Student: The target is the probable chemoreceptor glutamine deamidase CheD from Paucidesulfovibrio: MKDRQRQVMVSDVMLGAGYVCVPAEPSRLCAVVGAGAVVTIWDRRRAVGGMTHYARPFRDPGGPSTAIFAAPAIVTLVRMLLKGGSNAPDLEAHLFGGADNPEAPGYASGMAEDNVRVGLEILEKLHVTRVQRDTGGQRGRKVVFHTATGEVMLAKVERIRGTDWYPQ

The starting design is an 85-residue minibinder: MEDEDLVLRVRDVDLIEEDDEDNVYLADVTPEDDEDAEPVFYFVATSEDLEEGDVLEVRRHANGNLDARLRDSDDGISADPVRIV

Predicted complex (target, then binder):
Amino acid sequence: MKDRQRQVMVSDVMLGAGYVCVPAEPSRLCAVVGAGAVVTIWDRRRAVGGMTHYARPFRDPGGPSTAIFAAPAIVTLVRMLLKGGSNAPDLEAHLFGGADNPEAPGYASGMAEDNVRVGLEILEKLHVTRVQRDTGGQRGRKVVFHTATGEVMLAKVERIRGTDWYPQ
Amino acid sequence: MEDEDLVLRVRDVDLIEEDDEDNVYLADVTPEDDEDAEPVFYFVATSEDLEEGDVLEVRRHANGNLDARLRDSDDGISADPVRIV
Repeated sequence: MKDRQRQVMVSDVMLGAGYVCVPAEPSRLCAVVGAGAVVTIWDRRRAVGGMTHYARPFRDPGGPSTAIFAAPAIVTLVRMLLKGGSNAPDLEAHLFGGADNPEAPGYASGMAEDNVRVGLEILEKLHVTRVQRDTGGQRGRKVVFHTATGEVMLAKVERIRGTDWYPQ
Repeated sequence: MEDEDLVLRVRDVDLIEEDDEDNVYLADVTPEDDEDAEPVFYFVATSEDLEEGDVLEVRRHANGNLDARLRDSDDGISADPVRIV
């Protein structure tokens, strides 16, 4: 069903913490985030984009490096777009998340703030300077990003699952 | 399930971060014997400098765990495929 006159059924791709997605075809990328961060990047020249979801700002020294952590997640997302033909000046990013819920399992004081700060610092270091944000507070967020159009739909919600707040 | 050995050549590498103990890299790798394969991404943490052309020897155990080393190095490394959806 690709007729403009009829709604096209498109599967949503749900990204948990620790995943990166730069799809080959136009897609809707979805995430639920509490204290972690979701970064969307759209290339307005090519009409493509991707998303990553990380949960923690820093790896433990000597430990594994995965996309659970901010730097590996964001660097991978940007590099996949550049390797696909994008240029940094054409990239537009959004960063979502960084809310706190001290009652949730896994709570760590300061982690939410660090997830936001570190994510923004990494984007700047990678020369992605067109950045918007919706961060902080005490409500979780549901994010839907349409990779072809660059549209981001955001809902701040009173309740998300306890395990969505501070994913491990 | 049986253990599986992978031999992967680094085709491109970016330094992600460094600390007092390790450097952390994003590496594009392909099988050593198939340089035309679609590259996959690995995160590599090592105290050594990782460079294009280096070879990763990876053992995937039946339980899903990975052990890795650089060829020609005594030091073990952490190497983990990037989870791509």

How does it sit on the target?

Tutor: Every structure and outcome here is a computed prediction, with nothing measured in an assay. The binder lays three strands against a helix and a loop of CheD. Its Ile16, Leu26, Phe41 and Phe43 cover a patch that includes target Pro72, Val75, Thr76 and Met80. Binder Asp12, Asp14 and Asp28 form salt bridges with target Arg79, while binder Asp19 and Asp22 pair with target Arg59. The binder's tail, Arg83 to Val85, makes backbone hydrogen bonds with a target strand at Val20.

Student: What happens in the first step, Phe43Gln + Arg83Phe?

Tutor: Predicted affinity decreases. Phe43, on the third strand, lay against target Ser65, Thr66, Ala67 and Pro72, and Arg83 against target Tyr19. The variant cannot be placed reliably, so its contacts are unknown. Glutamine may be too polar for that patch, but either mutation could be responsible.

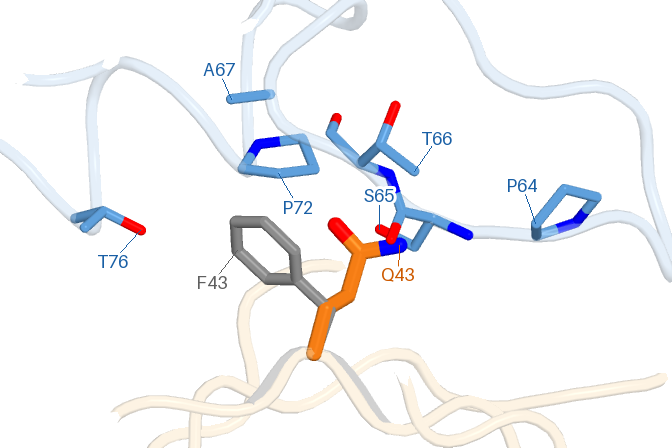
Phe43Gln, overlaid on the earlier pose, with the old side chain gray, the new one orange, and target residues including Thr66 and Pro72 blue. Only one of the repeated predictions is pictured each time, with dashes for its possible hydrogen bonds; only those that persist from model to model count as bonds in the text.

Student: What about Ala27Met?

Tutor: It is disfavored by the calculation. Ala27, on the second strand, had no stable contact with CheD, and the variant's position is uncertain, so contacts don't explain this. A longer side chain might disturb the binder's own packing.

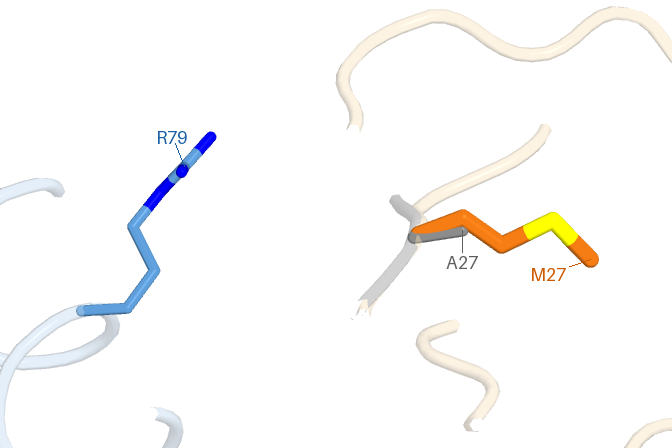
Ala27Met, shown with target Arg79.

Student: And Asp14Asn + Phe43Lys?

Tutor: The pair is predicted to impair binding, and no dependable arrangement emerges. Asparagine removes the first-strand charge that paired with target Arg79. Lysine puts a charge where phenylalanine covered target Pro72, and burying a charge is usually costly, though the two effects can't be separated.

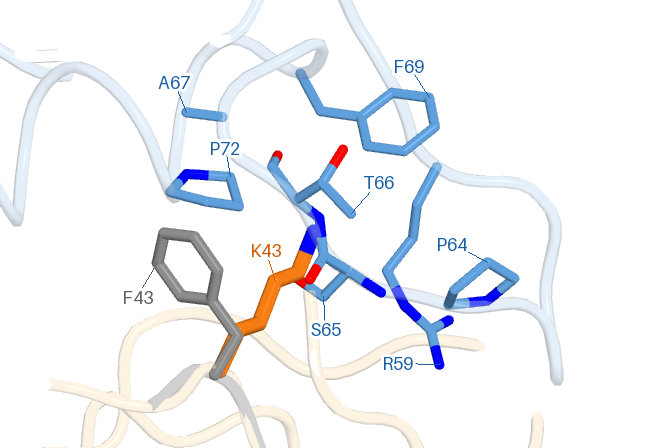
Phe43Lys, superimposed on the earlier pose, with target Ser65, Thr66, Ala67 and Pro72.

Student: How does Ala27Asp + Arg83Phe fare?

Tutor: It is predicted to be harmful. With no trustworthy placement, we can't tell whether phenylalanine keeps arginine's contact with target Tyr19. Aspartate generally suits strands poorly, so position 27 could matter even without a target contact to lose.

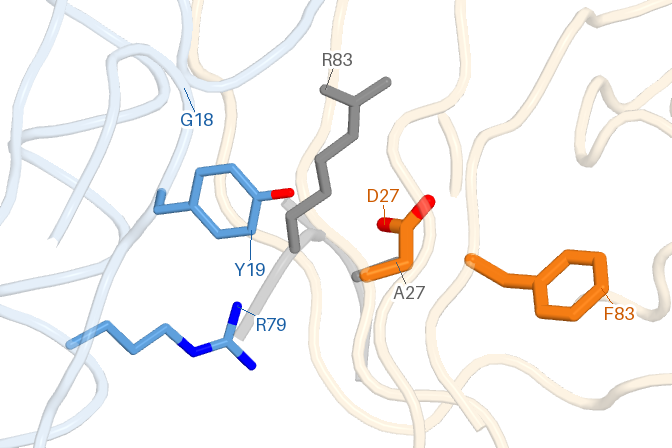
Arg83Phe and Ala27Asp, laid over the earlier pose, with target Gly18, Tyr19 and Arg79.

Student: What does Ala27Leu + Val85Ser do?

Tutor: Predicted affinity decreases, so the starting design remains the current lead. Val85 nestled among target Val13, Tyr19 and Cys21, and serine offers them much less nonpolar surface. That is a plausible cost, as is extra bulk at binder position 27, but the new geometry is unresolved.

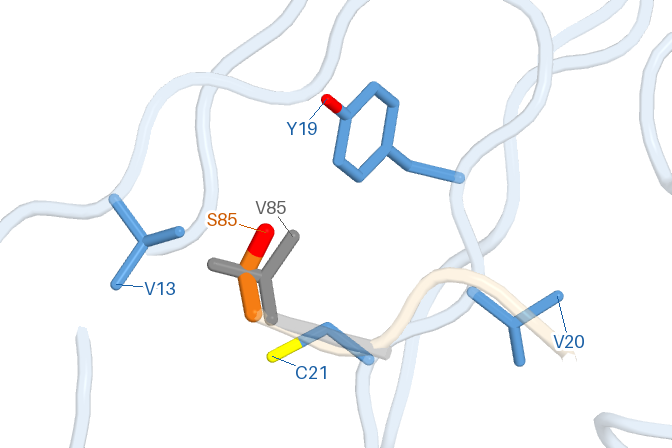
Val85Ser, with target Val13, Tyr19, Val20 and Cys21.

Student: What comes of Glu21Ile + Asp72Gly?

Tutor: This step is predicted to improve binding, and both loop mutations enter the current lead. Glu21 only grazed target Pro61 and Gly62, whereas isoleucine rests against them. Binder Asp19 gains a hydrogen bond to the backbone of target Gly62, and binder Val82 now meets target Thr76. Binder position 72 has no lasting contact before or after. A nonpolar side chain against the proline ring is an appealing explanation, but neither mutation is tested alone.

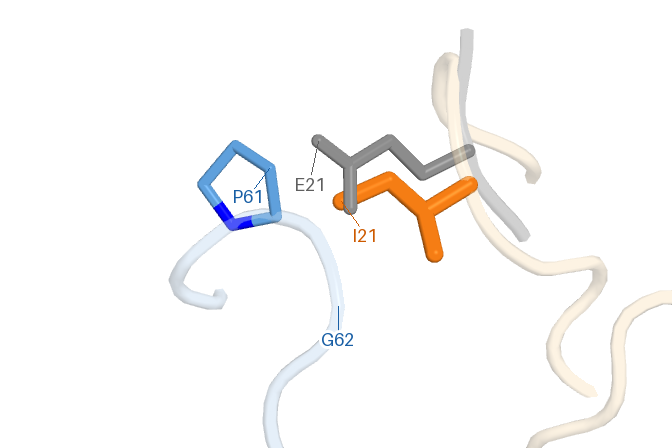
Glu21Ile, with target Pro61 and Gly62.

Student: What about Val82Ala?

Tutor: The calculation disfavors it. Trimming this loop residue removes its contact with target Thr76, and binder Asp19 also loses its hydrogen bond to target Gly62. Alanine is probably too short to reach the threonine as valine's branches did.

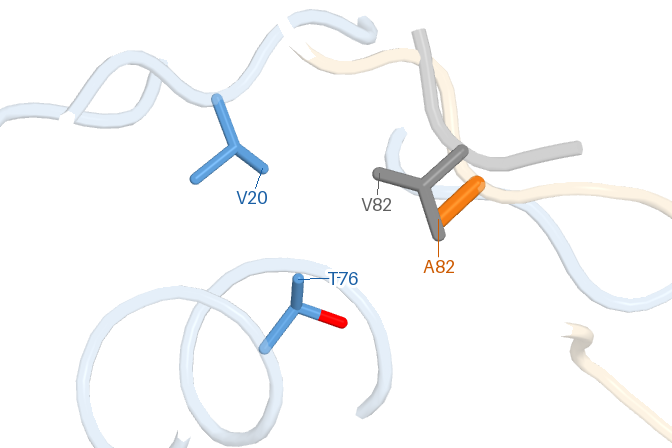
Val82Ala, with target Val20 and Thr76.

Student: And Val24Ala + Ala45Pro?

Tutor: Predicted affinity decreases sharply. Val24, on the second strand, leaned on target Arg59 and Ser65, while Ala45, on the third, only brushed target Gly63. The variant has no credible placement. Alanine may leave a gap, and proline, which lacks a backbone amide hydrogen, may disrupt the sheet.

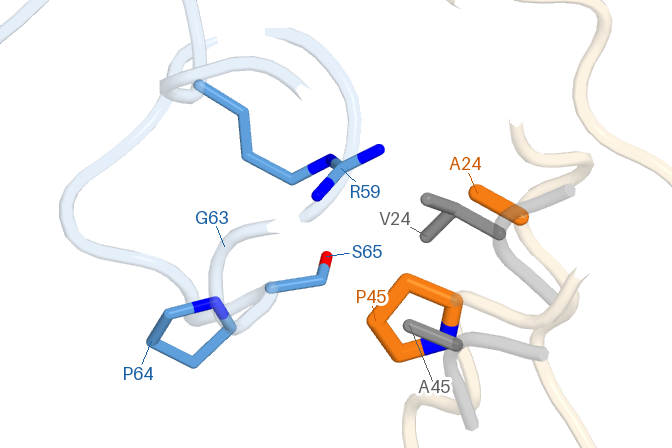
Val24Ala and Ala45Pro, overlaid on the earlier pose, with target Arg59, Gly63, Pro64 and Ser65.

Student: How does Asp14Ile turn out?

Tutor: It is predicted to be helpful and joins the current lead. The salt bridge to target Arg79 gives way to packing against the same residue. Arginine has a hydrocarbon stem as well as a charged tip, and binder Asp12 already pairs with the charge. Isoleucine may therefore add more than another acid does, and its branched shape also suits a strand.

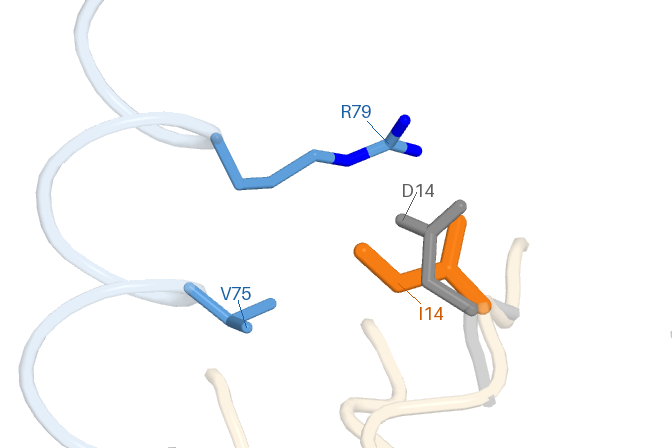
Asp14Ile, with target Val75 and Arg79.

Student: What happens with Asp12Trp + Asp28Gln?

Tutor: It is strongly disfavored by the calculation. In the current lead, these strand residues form salt bridges, Asp12 with target Arg79 and Asp28 with target Lys83. Both replacements are neutral, and the binder's position becomes uncertain. This positive stretch of helix probably needs some opposing charge, although tryptophan's bulk could also interfere.

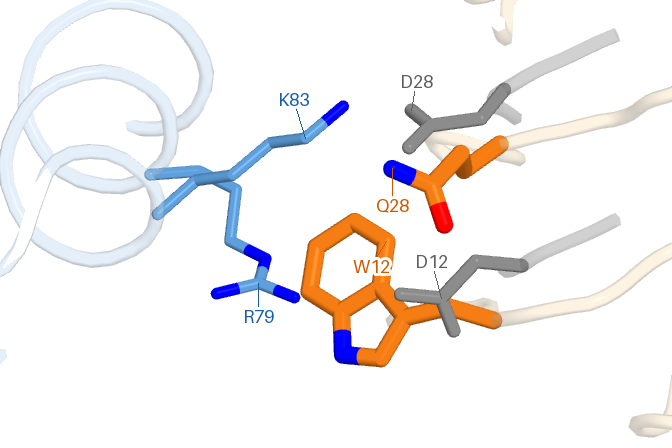
Asp12Trp and Asp28Gln, with target Arg79 and Lys83.

Student: And Phe43Lys + Arg83Thr?

Tutor: That is predicted to impair binding severely. It removes the ring covering target Ser65 to Ala67 and Pro72, along with the long side chain beside target Tyr19. No new contacts can be trusted. Lysine at 43 has now appeared in two disfavored pairs, which suggests, without isolating it, that a positive charge fits poorly there.

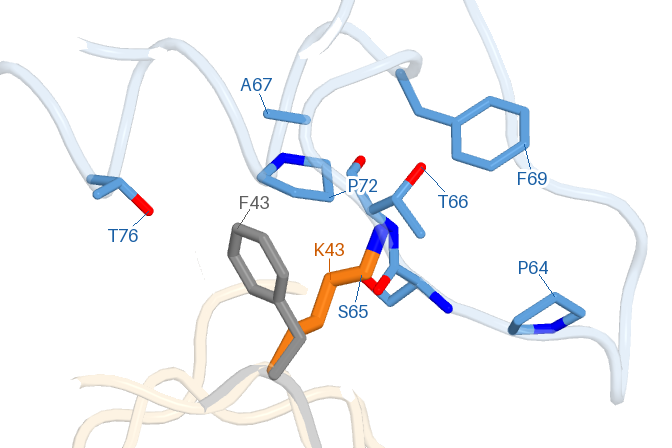
Phe43Lys, laid over the earlier pose, with target residues including Ser65, Thr66, Ala67 and Pro72.

Student: What does Ile14Trp + Ile16Trp do?

Tutor: Predicted affinity decreases greatly. On the first strand, Ile14 lay along target Arg79, and Ile16 against target Ala71, Pro72 and Val75. The variant finds no convincing fit. Tryptophan is hydrophobic too, but two such large side chains may hold the strand off the helix.

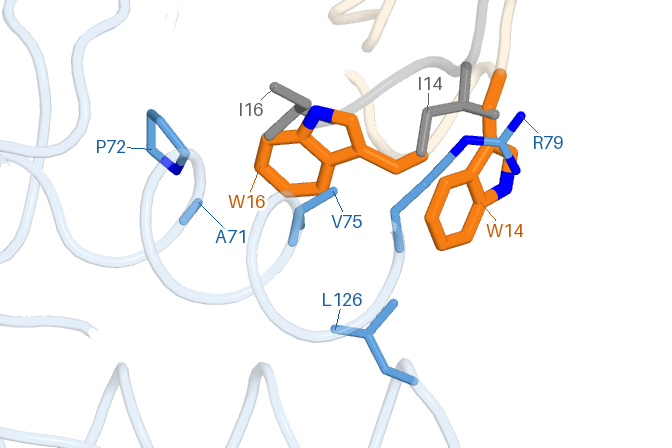
Ile16Trp and Ile14Trp, with target Ala71, Pro72, Val75, Arg79 and Leu126.

Student: What if it is Ile14Ser + Ile16Trp?

Tutor: This is also predicted to be very harmful, again with no reliable placement. The shared mutation casts suspicion on tryptophan at 16. However, serine also gives up the nonpolar surface that Ile14 presented to target Arg79, so the cause remains open.

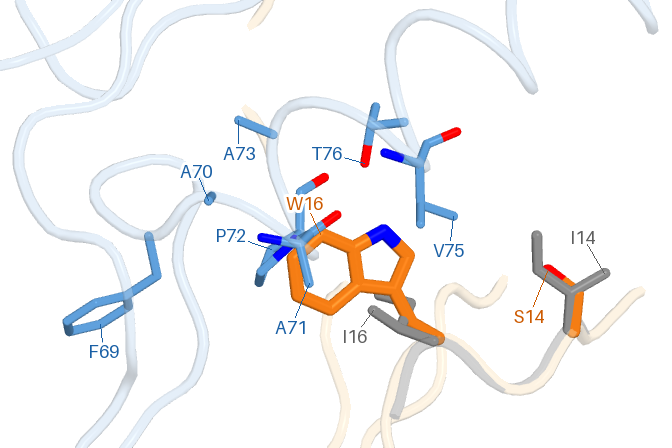
Ile16Trp and Ile14Ser, superimposed on the earlier pose, with target residues including Ala71, Pro72 and Val75.

Student: How about Ile21Asp + Val24Arg?

Tutor: The calculation disfavors this step. Asp21 lets go of target Pro61 and Gly62, and binder Asp19 loses its contacts with both as well. Arg24 still touches target Arg59 and adds a hydrogen bond to the backbone of target Gly63, but it brings two positive charges together. Repulsion and lost packing plausibly outweigh the new bond.

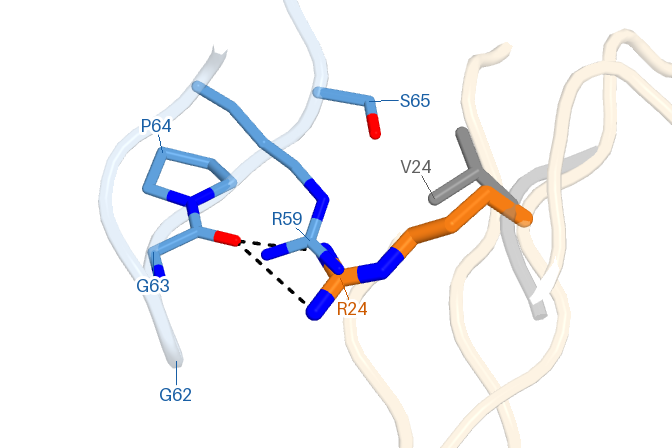
Val24Arg, with target Arg59 and Gly62 through Ser65.

Student: What follows from Ile14Asp + Phe41Gln?

Tutor: Predicted affinity decreases. Asp14 regains its salt bridge with target Arg79. On the third strand, position 41 trades packing against target Met80 and Lys83 for a hydrogen bond to that arginine. Binder Asp28 pairs with it too, and binder Asp80 meets target Thr66. These additions apparently don't repay the lost nonpolar contact. Since Ile14Asp undoes a helpful mutation, the cost of Gln41 itself is unclear.

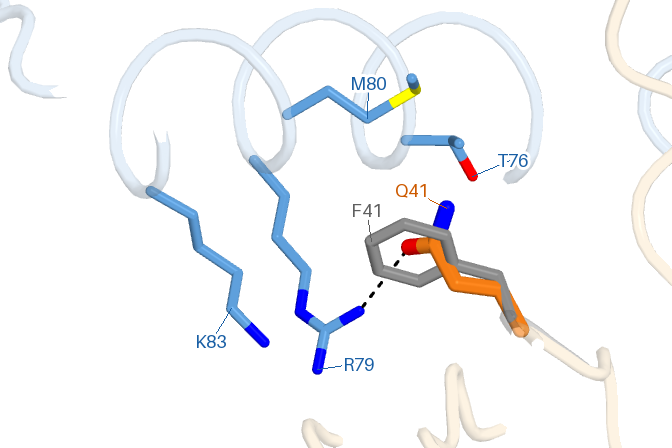
Phe41Gln, with target Thr76, Arg79, Met80 and Lys83.

Student: And Asp19Glu + Leu26Asn?

Tutor: Together they are predicted to be harmful. Glu19 keeps the salt bridge with target Arg59 and lies against it, but loses the contact with target Pro61 and the hydrogen bond to target Gly62. Binder Ile21 slips off that glycine too. On the second strand, Asn26 hydrogen-bonds to target Arg79 but gives up leucine's contact with target Thr76. Binder Glu17 and Phe41 gain contacts with target Ala71 and Arg79, respectively. Even so, the shorter acid may fit the loop better, and leucine the helix.

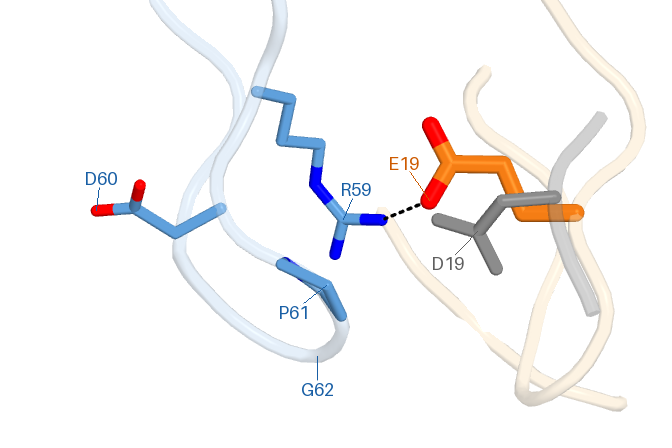
Asp19Glu, with target Arg59, Asp60, Pro61 and Gly62.

Student: What about Asp12Gln + Ile21Leu?

Tutor: The pair is predicted to impair binding. Gln12 makes a hydrogen bond to target Arg79 in place of the salt bridge. Leu21 still covers target Pro61 and Gly62, yet binder Asp19 loses its bond to that glycine, and binder Phe41 leaves target Lys83. Either the missing charge or the altered branching could account for it.

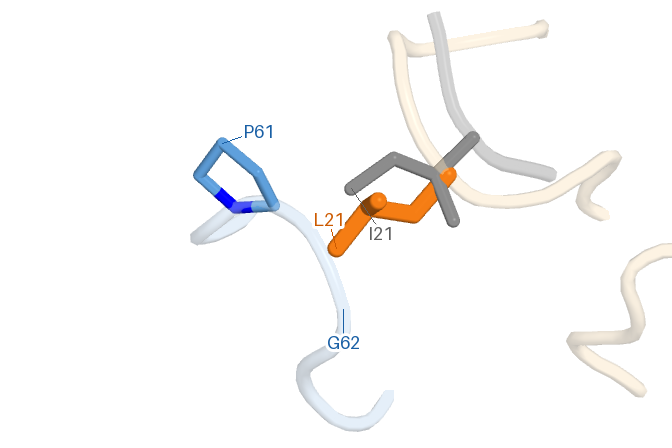
Ile21Leu, with target Pro61 and Gly62.

Student: How does Phe43Leu + Val85Ile fare?

Tutor: Predicted affinity increases greatly, and this becomes the current lead. Leu43 keeps target Ser65, Thr66 and Pro72 while releasing Ala67. Ile85 keeps target Val13, Tyr19 and Cys21, reaches target Leu15, and restores a backbone hydrogen bond with target Val20 that the previous lead lacked. Binder Leu26, Phe41 and Ser78 gain contacts with target Val75, Arg79 and Pro64, respectively, while binder Ile16 loses target Ala71. Isoleucine's extra carbon may fill the tail's site better, and leucine may let the sheet settle, but the credit belongs to the pair.

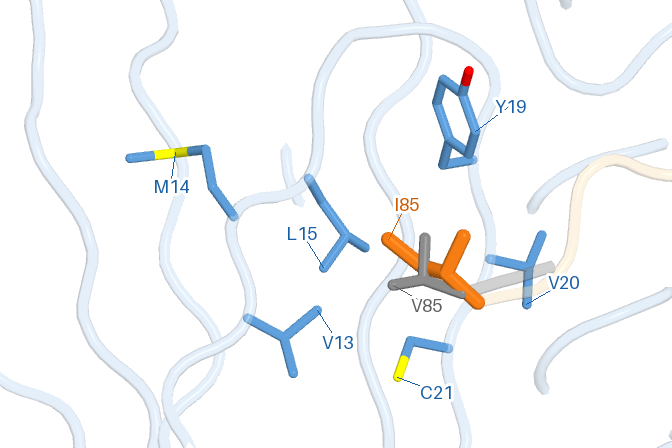
Val85Ile, with target residues including Val13, Leu15, Tyr19, Val20 and Cys21.

Student: Which design comes out best overall?

Tutor: The one carrying Asp14Ile + Glu21Ile + Phe43Leu + Asp72Gly + Val85Ile. The calculation strongly favors it over the start, and its interface is modelled with confidence. Its sequence is: MEDEDLVLRVRDVILIEEDDIDNVYLADVTPEDDEDAEPVFYLVATSEDLEEGDVLEVRRHANGNLDARLRGSDDGISADPVRII

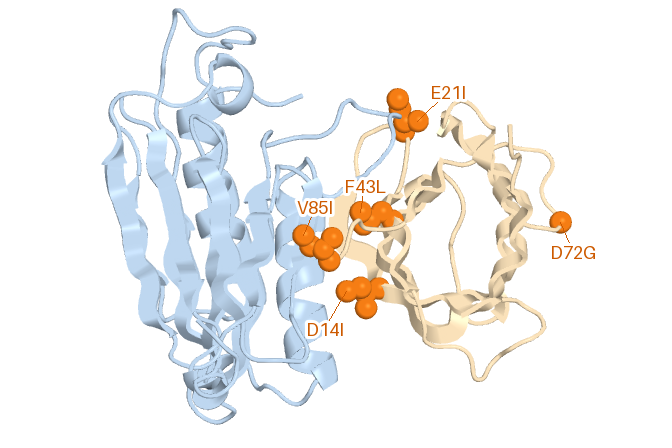
The whole final complex, with the target pale blue, the binder pale orange, and side chains that differ from the start as orange spheres.

Student: So what does this target want from a binder?

Tutor: The predictions favor a nonpolar sheet face with acids around it. Binder Ile14, Ile16, Leu26, Phe41 and Leu43 cover the target helix from Pro72 to Lys83, while binder Asp12 and Asp28 pair with target Arg79 and Lys83. At binder position 14, packing is preferred to another salt bridge.

Along the target loop from Arg59 to Ser65, they favor a short acid at binder position 19 and branched nonpolar residues at 21 and 24. In the tail, they favor Val82 against target Thr76, Arg83 beside target Tyr19, and Ile85 among the target's nonpolar strand residues, with backbone hydrogen bonds to target Val20.

They argue against shortening binder Val82 or enlarging Ala27. On the less direct evidence of paired mutations, they also discourage polar replacements at binder positions 26, 41, 43 and 85, tryptophan at 16, proline at 45, a positive charge at 24, and removing the acids at 12 and 28.